Student: The target is an F5/8 type C domain from Chryseobacterium: MDAQNHSQHMEPLRGTEDHTPISQETIASPIIKADRIFDFSTKVEITPQNPGDKIYYMTLDAGDVNKKKKFAVYKKPFTISKTTQVQAYTERKREKSSVVTANFNRRPNYWEVTTLSKVNPQYIATGKFALIDGIRGDIDWKKGDWQGYLGQNFETVIDFQSPLQITQITSTYLQDNKSLILMPKKVEYYASMNAKDYFLLDTIENDIDPKDEKVQTKDFTTEVLPTEARYLKVKAYYVGKLPGWHQKTGGETYIFVDEISVK

The starting binder is a nanobody: QLQLVESGGGLVQAGGSLRLSCTASGSTNQIGWFRQGPGKEREFVAYILWSSGFTYYADSVKGRFTISRDNAKNTLYLQMNSLKSEDTAVYYCAAISADPNERFTVWGKGTRVTVSS

A model of the two together, with the target as the first chain:
Amino acid sequence: MDAQNHSQHMEPLRGTEDHTPISQETIASPIIKADRIFDFSTKVEITPQNPGDKIYYMTLDAGDVNKKKKFAVYKKPFTISKTTQVQAYTERKREKSSVVTANFNRRPNYWEVTTLSKVNPQYIATGKFALIDGIRGDIDWKKGDWQGYLGQNFETVIDFQSPLQITQITSTYLQDNKSLILMPKKVEYYASMNAKDYFLLDTIENDIDPKDEKVQTKDFTTEVLPTEARYLKVKAYYVGKLPGWHQKTGGETYIFVDEISVK
Amino acid sequence: QLQLVESGGGLVQAGGSLRLSCTASGSTNQIGWFRQGPGKEREFVAYILWSSGFTYYADSVKGRFTISRDNAKNTLYLQMNSLKSEDTAVYYCAAISADPNERFTVWGKGTRVTVSS
């Protein structure tokens, strides 16, 4: 699910329009694999979907401001240690695939988190920074990797400390129906440059049946058009009190949230 | 595979109006307009969230430009009024595909708008 494919389209404007496929069937784009969020470094592997296809790639990071980058031949896995965008395509004879783009983010240790909701003290995980610490919550939530918010919406703001371009946002939630933990009914993502004027990036409705007794997690992930932001607000809406179908109808419910990530 | 085709660009006098169209060949979540003026970086103009109809505009175009859609034709419009010379640019339609194999920004080829003083 981490691979991004670019099947048929014009890439960003900076002089790379010339590889439009001929009117024949388009060859398959490569798969770019690495840790989407990493603490120090991650290994990038690019593989063709058809054996033998040649792979060209390009990387872009903060050090590449004002540089004109060119695609190079991919020969072996390589390591990145900065937040990096990787672009790649395959070539077979004179035909080129669409360019696929993947973003890999180094988790910054200087982001600030301000949670506007009151976490239940019993389910605080590692505290203030648990939402961005890169530690994935287990479906066995009793291990303590989740923050729990009882009887209220979950709302938090991440301050990146400087403008960042965002193309993807994820927040992760748990459902354990019998433990009164339900998916939010929807999640909204907002961006801002000044922490005053927020604009909506997307709304994701829950598609997990609240009656489903399977203990499970869901990533509420959205892809967004390139958006410059310093502040990201995440608002998850709790379902309210337990519905009449539940054994404990009328009781309050929890939102359990694990991680918020961007790329 | 999602494709975007822009049309409606052209030459227009300052103070005039122009309407751009973008037809999408597939499902999108978020769709909008970017532009790139001569010697400038590509910049955001406006977008719409397809399902909710929520719209957002860059400050430089608020009150002058209106984004809208025709769901039946799977077509996005940008009505540009009170055009200024600084609106001269290639205008690109961009969208996020609903196809999980196209979870990145898909760009159109662009349509040129020239505002003469």
């Amino acid at each position: 699910m981490d691979a991004q494919n670019h099947s048929q389209h014009m890439e960003p404007l900076r002089g790379t329009e010339d590889h439009t496929p001929i009117s024949q069937e388009t060859i398959a784009s490569p798969i770019i694999k690495a840790d989407r969020i990493f603490d120090f470094s991650t290994k990038v592997e690019i593989t063709p979907q058809n054996p033998g296809d040649k792979i060209y790639y390009m990387t872009l990071d903060a050090g590449d401001v004002n540089k004109k980058k060119k695609f190079a031949v991919y020969k072996k896995p390589f390591t990145i240690s900065k937040t990096t965008q990787v672009q790649a395509y395959t070539e077979r004879k004179r035909e080129k695939s669409s360019v696929v783009t993947a973003n890999f983010n180094r988790r910054p240790n200087y982001w600030e988190v301000t949670t506007l909701s009151k976490v239940n003290p019993q389910y605080i995980a590692t505290g203030k920074f648990a939402l961005i610490d890169g530690i994935r919550g287990d479906i066995d939530w009793k291990k303590g990797d989740w923050q729990g918010y009882l009887g209220q919406n979950f709302e938090t703001v991440i301050d990146f400390q400087s403008p960042l371009q965002i193309t993807q946002i994820t927040s992760t939630y748990l459902q354990d129906n019998k433990s009164l933990i339900l998916m939010p009914k929807k999640v909204e993502y907002y961006a801002s440059m000044n922490a005053k004027d927020y604009f909506l990036l997307d709304t994701i409705e829950n598609d997990i049946d609240p009656k489903d007794e399977k203990v499970q997690t869901k990533d509420f992930t959205t892809e967004v058009l390139p958006t410059e932001a310093r502040y990201l607000k995440v608002k998850a809406y709790y379902v309210g009190k337990l519905p009449g179908w539940h054994q404990k109808t009328g009781g309050e419910t929890y939102i359990f949230v694990d991680e918020i990530s961007v790329k | 595979q999602l494709q975007l085709v822009e049309s409606g660009g052209g030459l227009v006098q300052a103070g005039g109006s122009l309407r751009l169209s973008c037809t999408a060949s597939g499902s999108t979540n978020q769709i909008g307009w970017f532009r790139q003026g001569p010697g400038k970086e590509r910049e955001f103009v406006a977008y719409i969230l397809w399902s909710s109809g929520f719209t957002y505009y860059a400050d430089s175009v608020k009150g002058r430009f209106t984004i809208s859609r025709d769901n039946a034709k799977n077509t996005l419009y940008l009505q540009m009024n009170s055009l200024k010379s600084e609106d001269t640019a290639v205008y690109y339609c961009a969208a996020i595909s609903a196809d999980p194999n196209e979870r990145f920004t898909v760009w159109g080829k662009g349509t040129r708008v020239t505002v003469s003083s």

Where do they meet?

Tutor: Along target residues Tyr198 to Asp202 and Thr222 to Pro226, mostly in strands. The site mixes hydrophobic side chains with the acidic Asp202 and Glu223. Numbering is sequential along each chain, with no antibody scheme. All structures here are computed, and binding effects are predicted from them rather than measured.

Student: What would you expect A95F with T105Y to do to binding?

Tutor: Probably weaken it greatly. The binder's Ala95 only grazes target Leu225, and its Thr105 grazes target Val224 through Pro226. The mutant cannot be placed reliably, perhaps because the rings need more room. The start remains the incumbent, our best design so far.

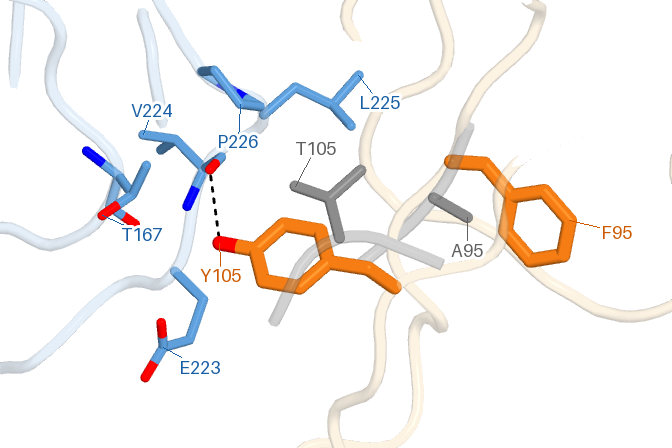
A95F and T105Y near target Val224, Leu225 and Pro226, with old side chains gray, new ones orange and target residues blue. Dashes in these pictures mark polar contacts in a single prediction; the text follows the consensus of the predictions, so the two can differ.

Student: Should I prioritize N29K with Y47H?

Tutor: Yes, predicted binding rises sharply. Binder Asn29 has no steady contact, whereas Lys29 forms a salt bridge with target Asp202 and hydrogen bonds to Thr222 and the Glu223 backbone. Binder position 47 trades a hydrogen bond to the target's Leu200 backbone for packing against Phe199. The pose shifts, and binder Gln30 leaves target Val224. A positive charge in an acidic patch is the likely benefit, though the edits come together. Both enter the incumbent.

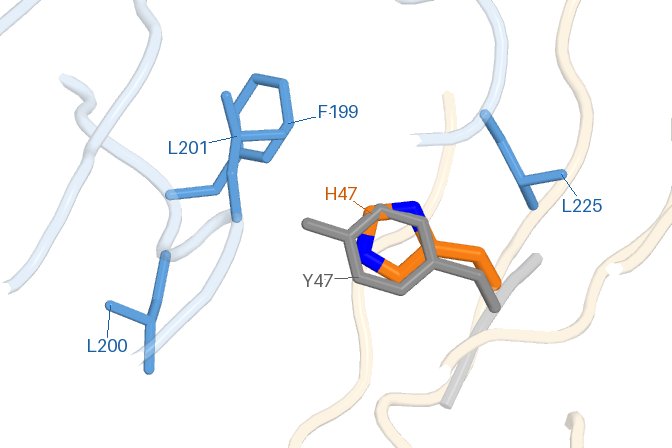
Y47H beside target Phe199, Leu200 and Leu201.

Student: Tell me what Y56W with A95I does to affinity.

Tutor: It lowers predicted affinity markedly. In the incumbent, Tyr56 rests against target Phe199 and Ala95 skims target Leu225. Both grow larger, and the mutant has no dependable pose to show which is responsible.

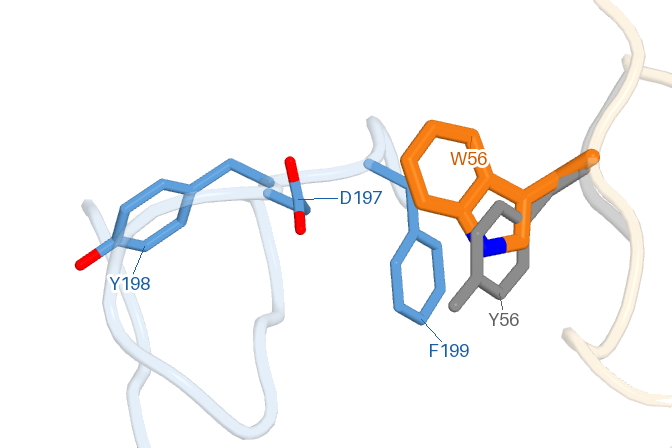
Y56W, laid onto the incumbent's pose, near target Tyr198 and Phe199.

Student: How would you expect A94W with I96L to affect binding?

Tutor: It probably weakens it a great deal. Binder Ala94 just reaches target Leu225, while Ile96 sits against target Val224 and Leu225. No convincing pose emerges afterward. Tryptophan's bulk or leucine's different branching could spoil the fit.

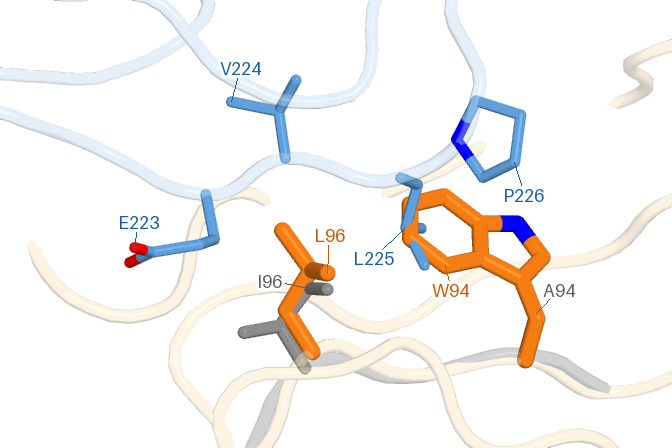
A94W and I96L, laid onto the incumbent's pose, beside target Glu223 through Pro226.

Student: Is I96T with T105V worth prioritizing?

Tutor: No, predicted binding falls steeply. Binder Thr96 touches target Glu223 and Val224 but loses the isoleucine's contact with Leu225. Binder Val105 keeps the threonine's contact with target Leu225 but loses Pro226, and Lys29 adds packing against target Asp202. One plausible cost is putting a smaller, polar side chain at 96, beside a hydrophobic surface.

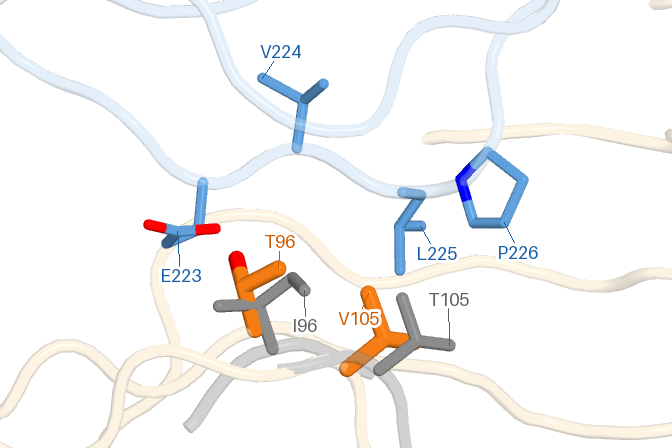
I96T and T105V beside target Glu223 through Pro226.

Student: What does K29L with I96Y do to affinity?

Tutor: It lowers computed affinity substantially, leaving no reliable pose. Leucine cannot reproduce the salt bridge or side-chain hydrogen bonds of binder Lys29, and tyrosine may be too large where Ile96 meets target Val224 and Leu225.

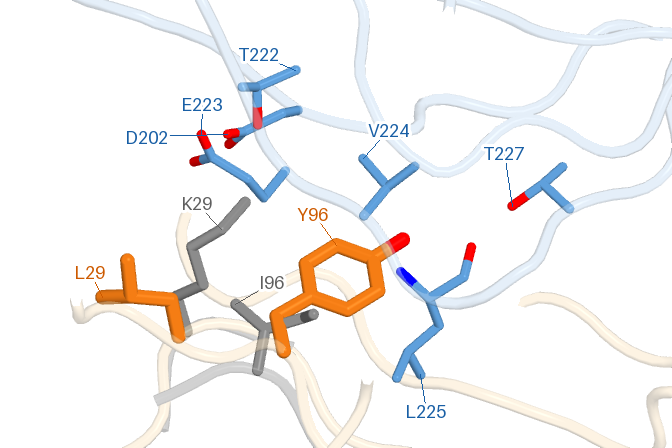
K29L and I96Y, laid onto the incumbent's pose, near target Asp202, Thr222, Val224 and Leu225.

Student: What would you expect from K29R with L49V?

Tutor: Probably much weaker binding. Binder Arg29 keeps the lysine's polar contacts, but Val49 reaches only target Leu201, where Leu49 also covers Leu200. Binder Phe54 gains target Phe199, and binder Thr105 loses target Pro226. I suspect the shorter side chain at 49, although arginine is not cleared.

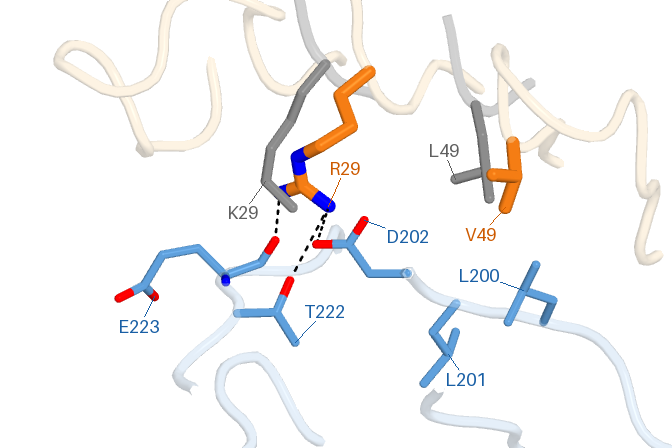
K29R and L49V near target Leu200, Leu201, Asp202 and Thr222.

Student: Should Q30R with I31M be high on my list?

Tutor: No, expected binding drops heavily. Binder Gln30 lies against target Leu225 and hydrogen bonds to its backbone, while binder Ile31 only brushes that leucine. Arginine may disrupt the arrangement, but the mutant's placement is too uncertain to tell.

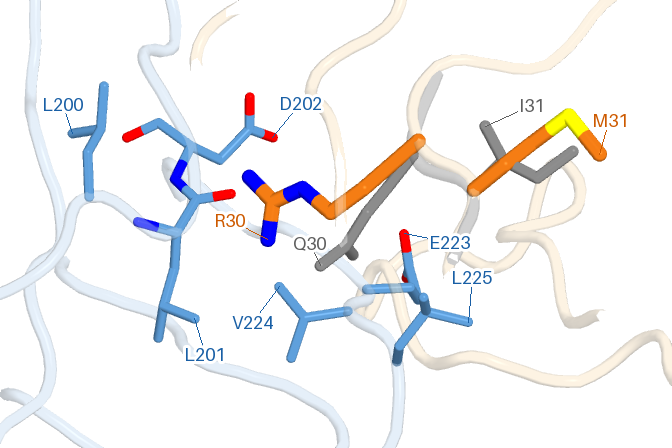
Q30R and I31M, laid onto the incumbent's pose, near target Leu201, Val224 and Leu225.

Student: Tell me how K29G with Y56S changes affinity.

Tutor: Modelled affinity is far lower, with no trustworthy pose. Glycine removes the binder side chain that reaches target Asp202, Thr222 and Glu223, and serine removes the ring that meets Phe199. Either loss could matter.

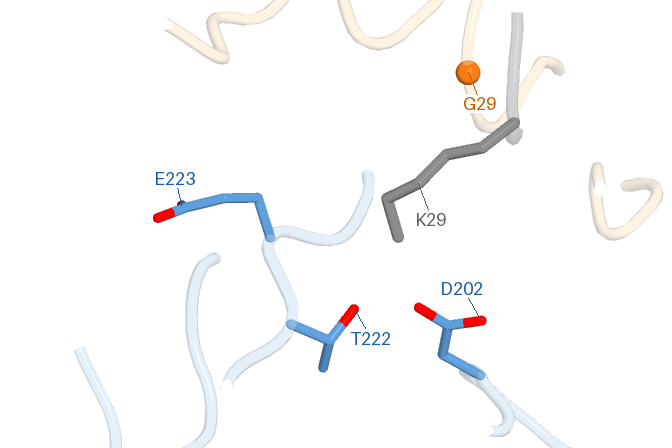
K29G beside target Asp202, Thr222 and Glu223.

Student: What might A95F with T105M do to binding?

Tutor: Probably weaken it severely. The incumbent's Ala95 lightly touches target Leu225, and its Thr105 lies against Leu225 and Pro226. The mutant has no settled pose. Both mutants containing A95F fare badly, which suggests limited room at 95, though each also changes 105.

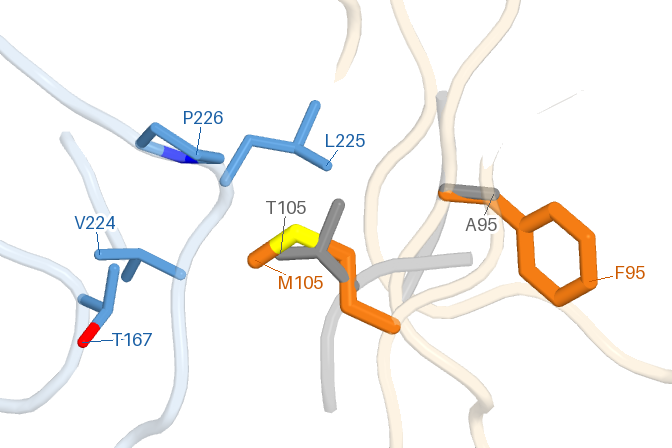
A95F and T105M, laid onto the incumbent's pose, near target Val224, Leu225 and Pro226.

Student: Would you prioritize F54T with T105M?

Tutor: No, predicted binding falls a long way. Binder Phe54 covers target Leu200, whereas Thr54 meets Phe199 instead. Binder Met105 retains the contacts with target Leu225 and Pro226. The pose shifts, with binder Lys29 gaining packing against target Asp202 and binder Arg103 leaving target Glu223. Losing the ring over Leu200 may be the cost, but methionine could contribute.

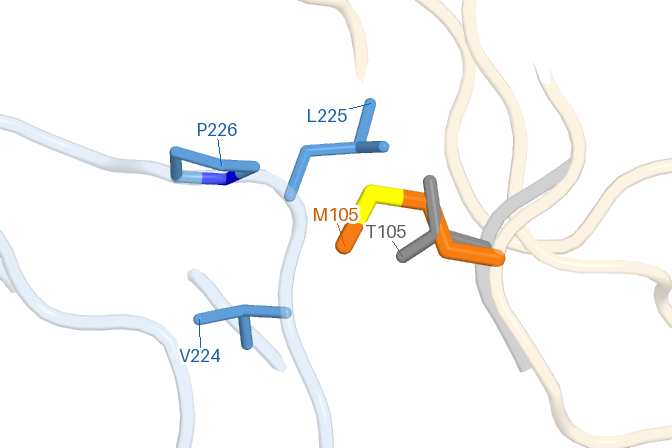
T105M, with the old binder laid onto the new pose, near target Val224, Leu225 and Pro226.

Student: What happens to affinity with F54Y and F104D?

Tutor: It is predicted to rise. Binder Tyr54 keeps the ring against target Leu200 and adds a hydrogen bond to its backbone, plausibly through the new hydroxyl. Binder position 104 has no steady target contact before or after, so the contacts do not explain any part it plays. Both edits join the incumbent.

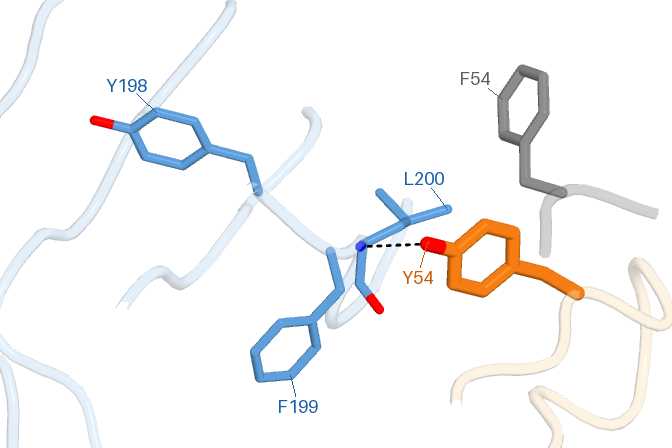
F54Y beside target Tyr198, Phe199 and Leu200.

Student: What do you expect Y56I with I96F to do?

Tutor: Probably weaken binding greatly. The incumbent's Tyr56 meets target Phe199, and its Ile96 now spans target Glu223, Val224 and Leu225. The mutant cannot be positioned with confidence. Removing a ring at 56 may cost packing, while adding one at 96 may cause crowding.

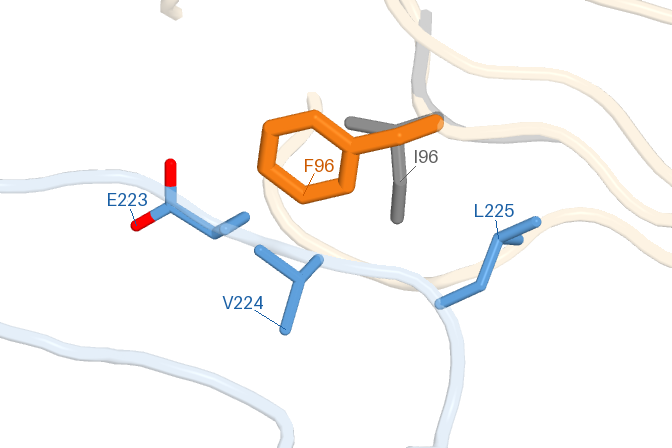
I96F, laid onto the incumbent's pose, beside target Glu223, Val224 and Leu225.

Student: Should I prioritize making H47Y with T105V?

Tutor: Yes, predicted binding rises, and this becomes the incumbent. Returning to tyrosine at binder position 47 exchanges packing against target Phe199 for the hydrogen bond to the Leu200 backbone. Binder Thr105 by now lies against only target Pro226, while the more hydrophobic Val105 covers Leu225 too. Neither edit is isolated, but the result suggests that N29K drives the gain when paired with Y47H, and I96T the loss when paired with T105V.

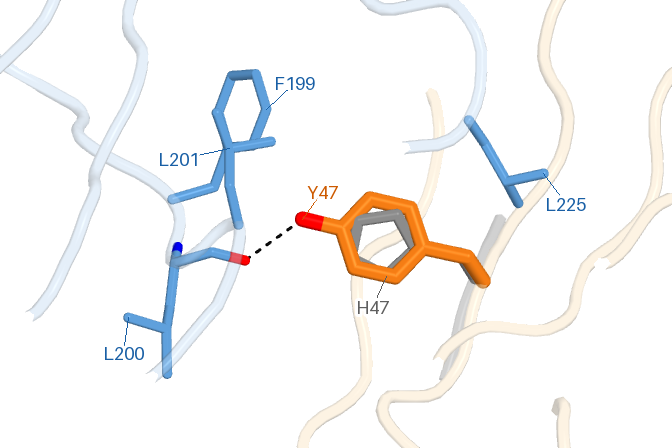
H47Y beside target Phe199, Leu200 and Leu201.

Student: Which design comes out best overall?

Tutor: This incumbent, which differs from the start by N29K, F54Y, F104D and T105V. It has a confidently modelled interface and far better predicted binding than the start: QLQLVESGGGLVQAGGSLRLSCTASGSTKQIGWFRQGPGKEREFVAYILWSSGYTYYADSVKGRFTISRDNAKNTLYLQMNSLKSEDTAVYYCAAISADPNERDVVWGKGTRVTVSS

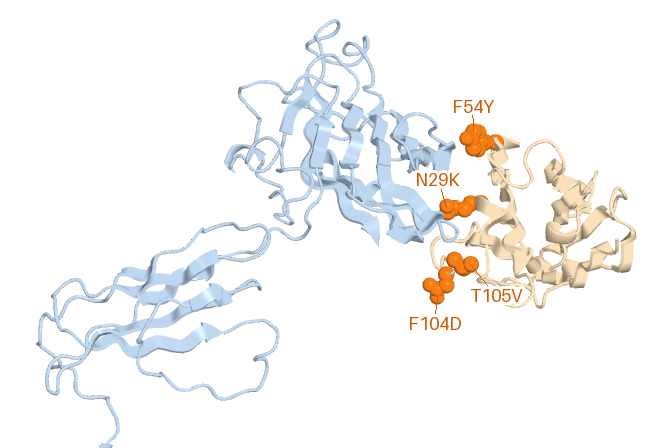
The whole final complex, with the target pale blue, the binder pale orange and side chains that differ from the start as orange spheres.

Student: So what does this target want from a binder?

Tutor: The predictions favor hydrophobic packing supported by well-placed polar groups. For charge, they favor binder Lys29 against target Asp202, while in the final model binder Arg103 forms a salt bridge with target Glu223.

Around target Phe199, Leu200 and Leu201, they favor leucine at binder position 49 and tyrosines at 47, 54 and 56, with Tyr47 and Tyr54 hydrogen bonding to the Leu200 backbone. Around target Val224, Leu225 and Pro226, they favor the binder's branched, hydrophobic Ile96 and Val105, alongside Phe34, Trp107 and the backbone hydrogen bond from Gln30.

They argue against enlarging binder Ala94 or Ala95, replacing Ile96 or Tyr56, removing the charge at 29, or shrinking 49 or 54. Because the edits come in pairs, each of these single-position preferences remains an inference.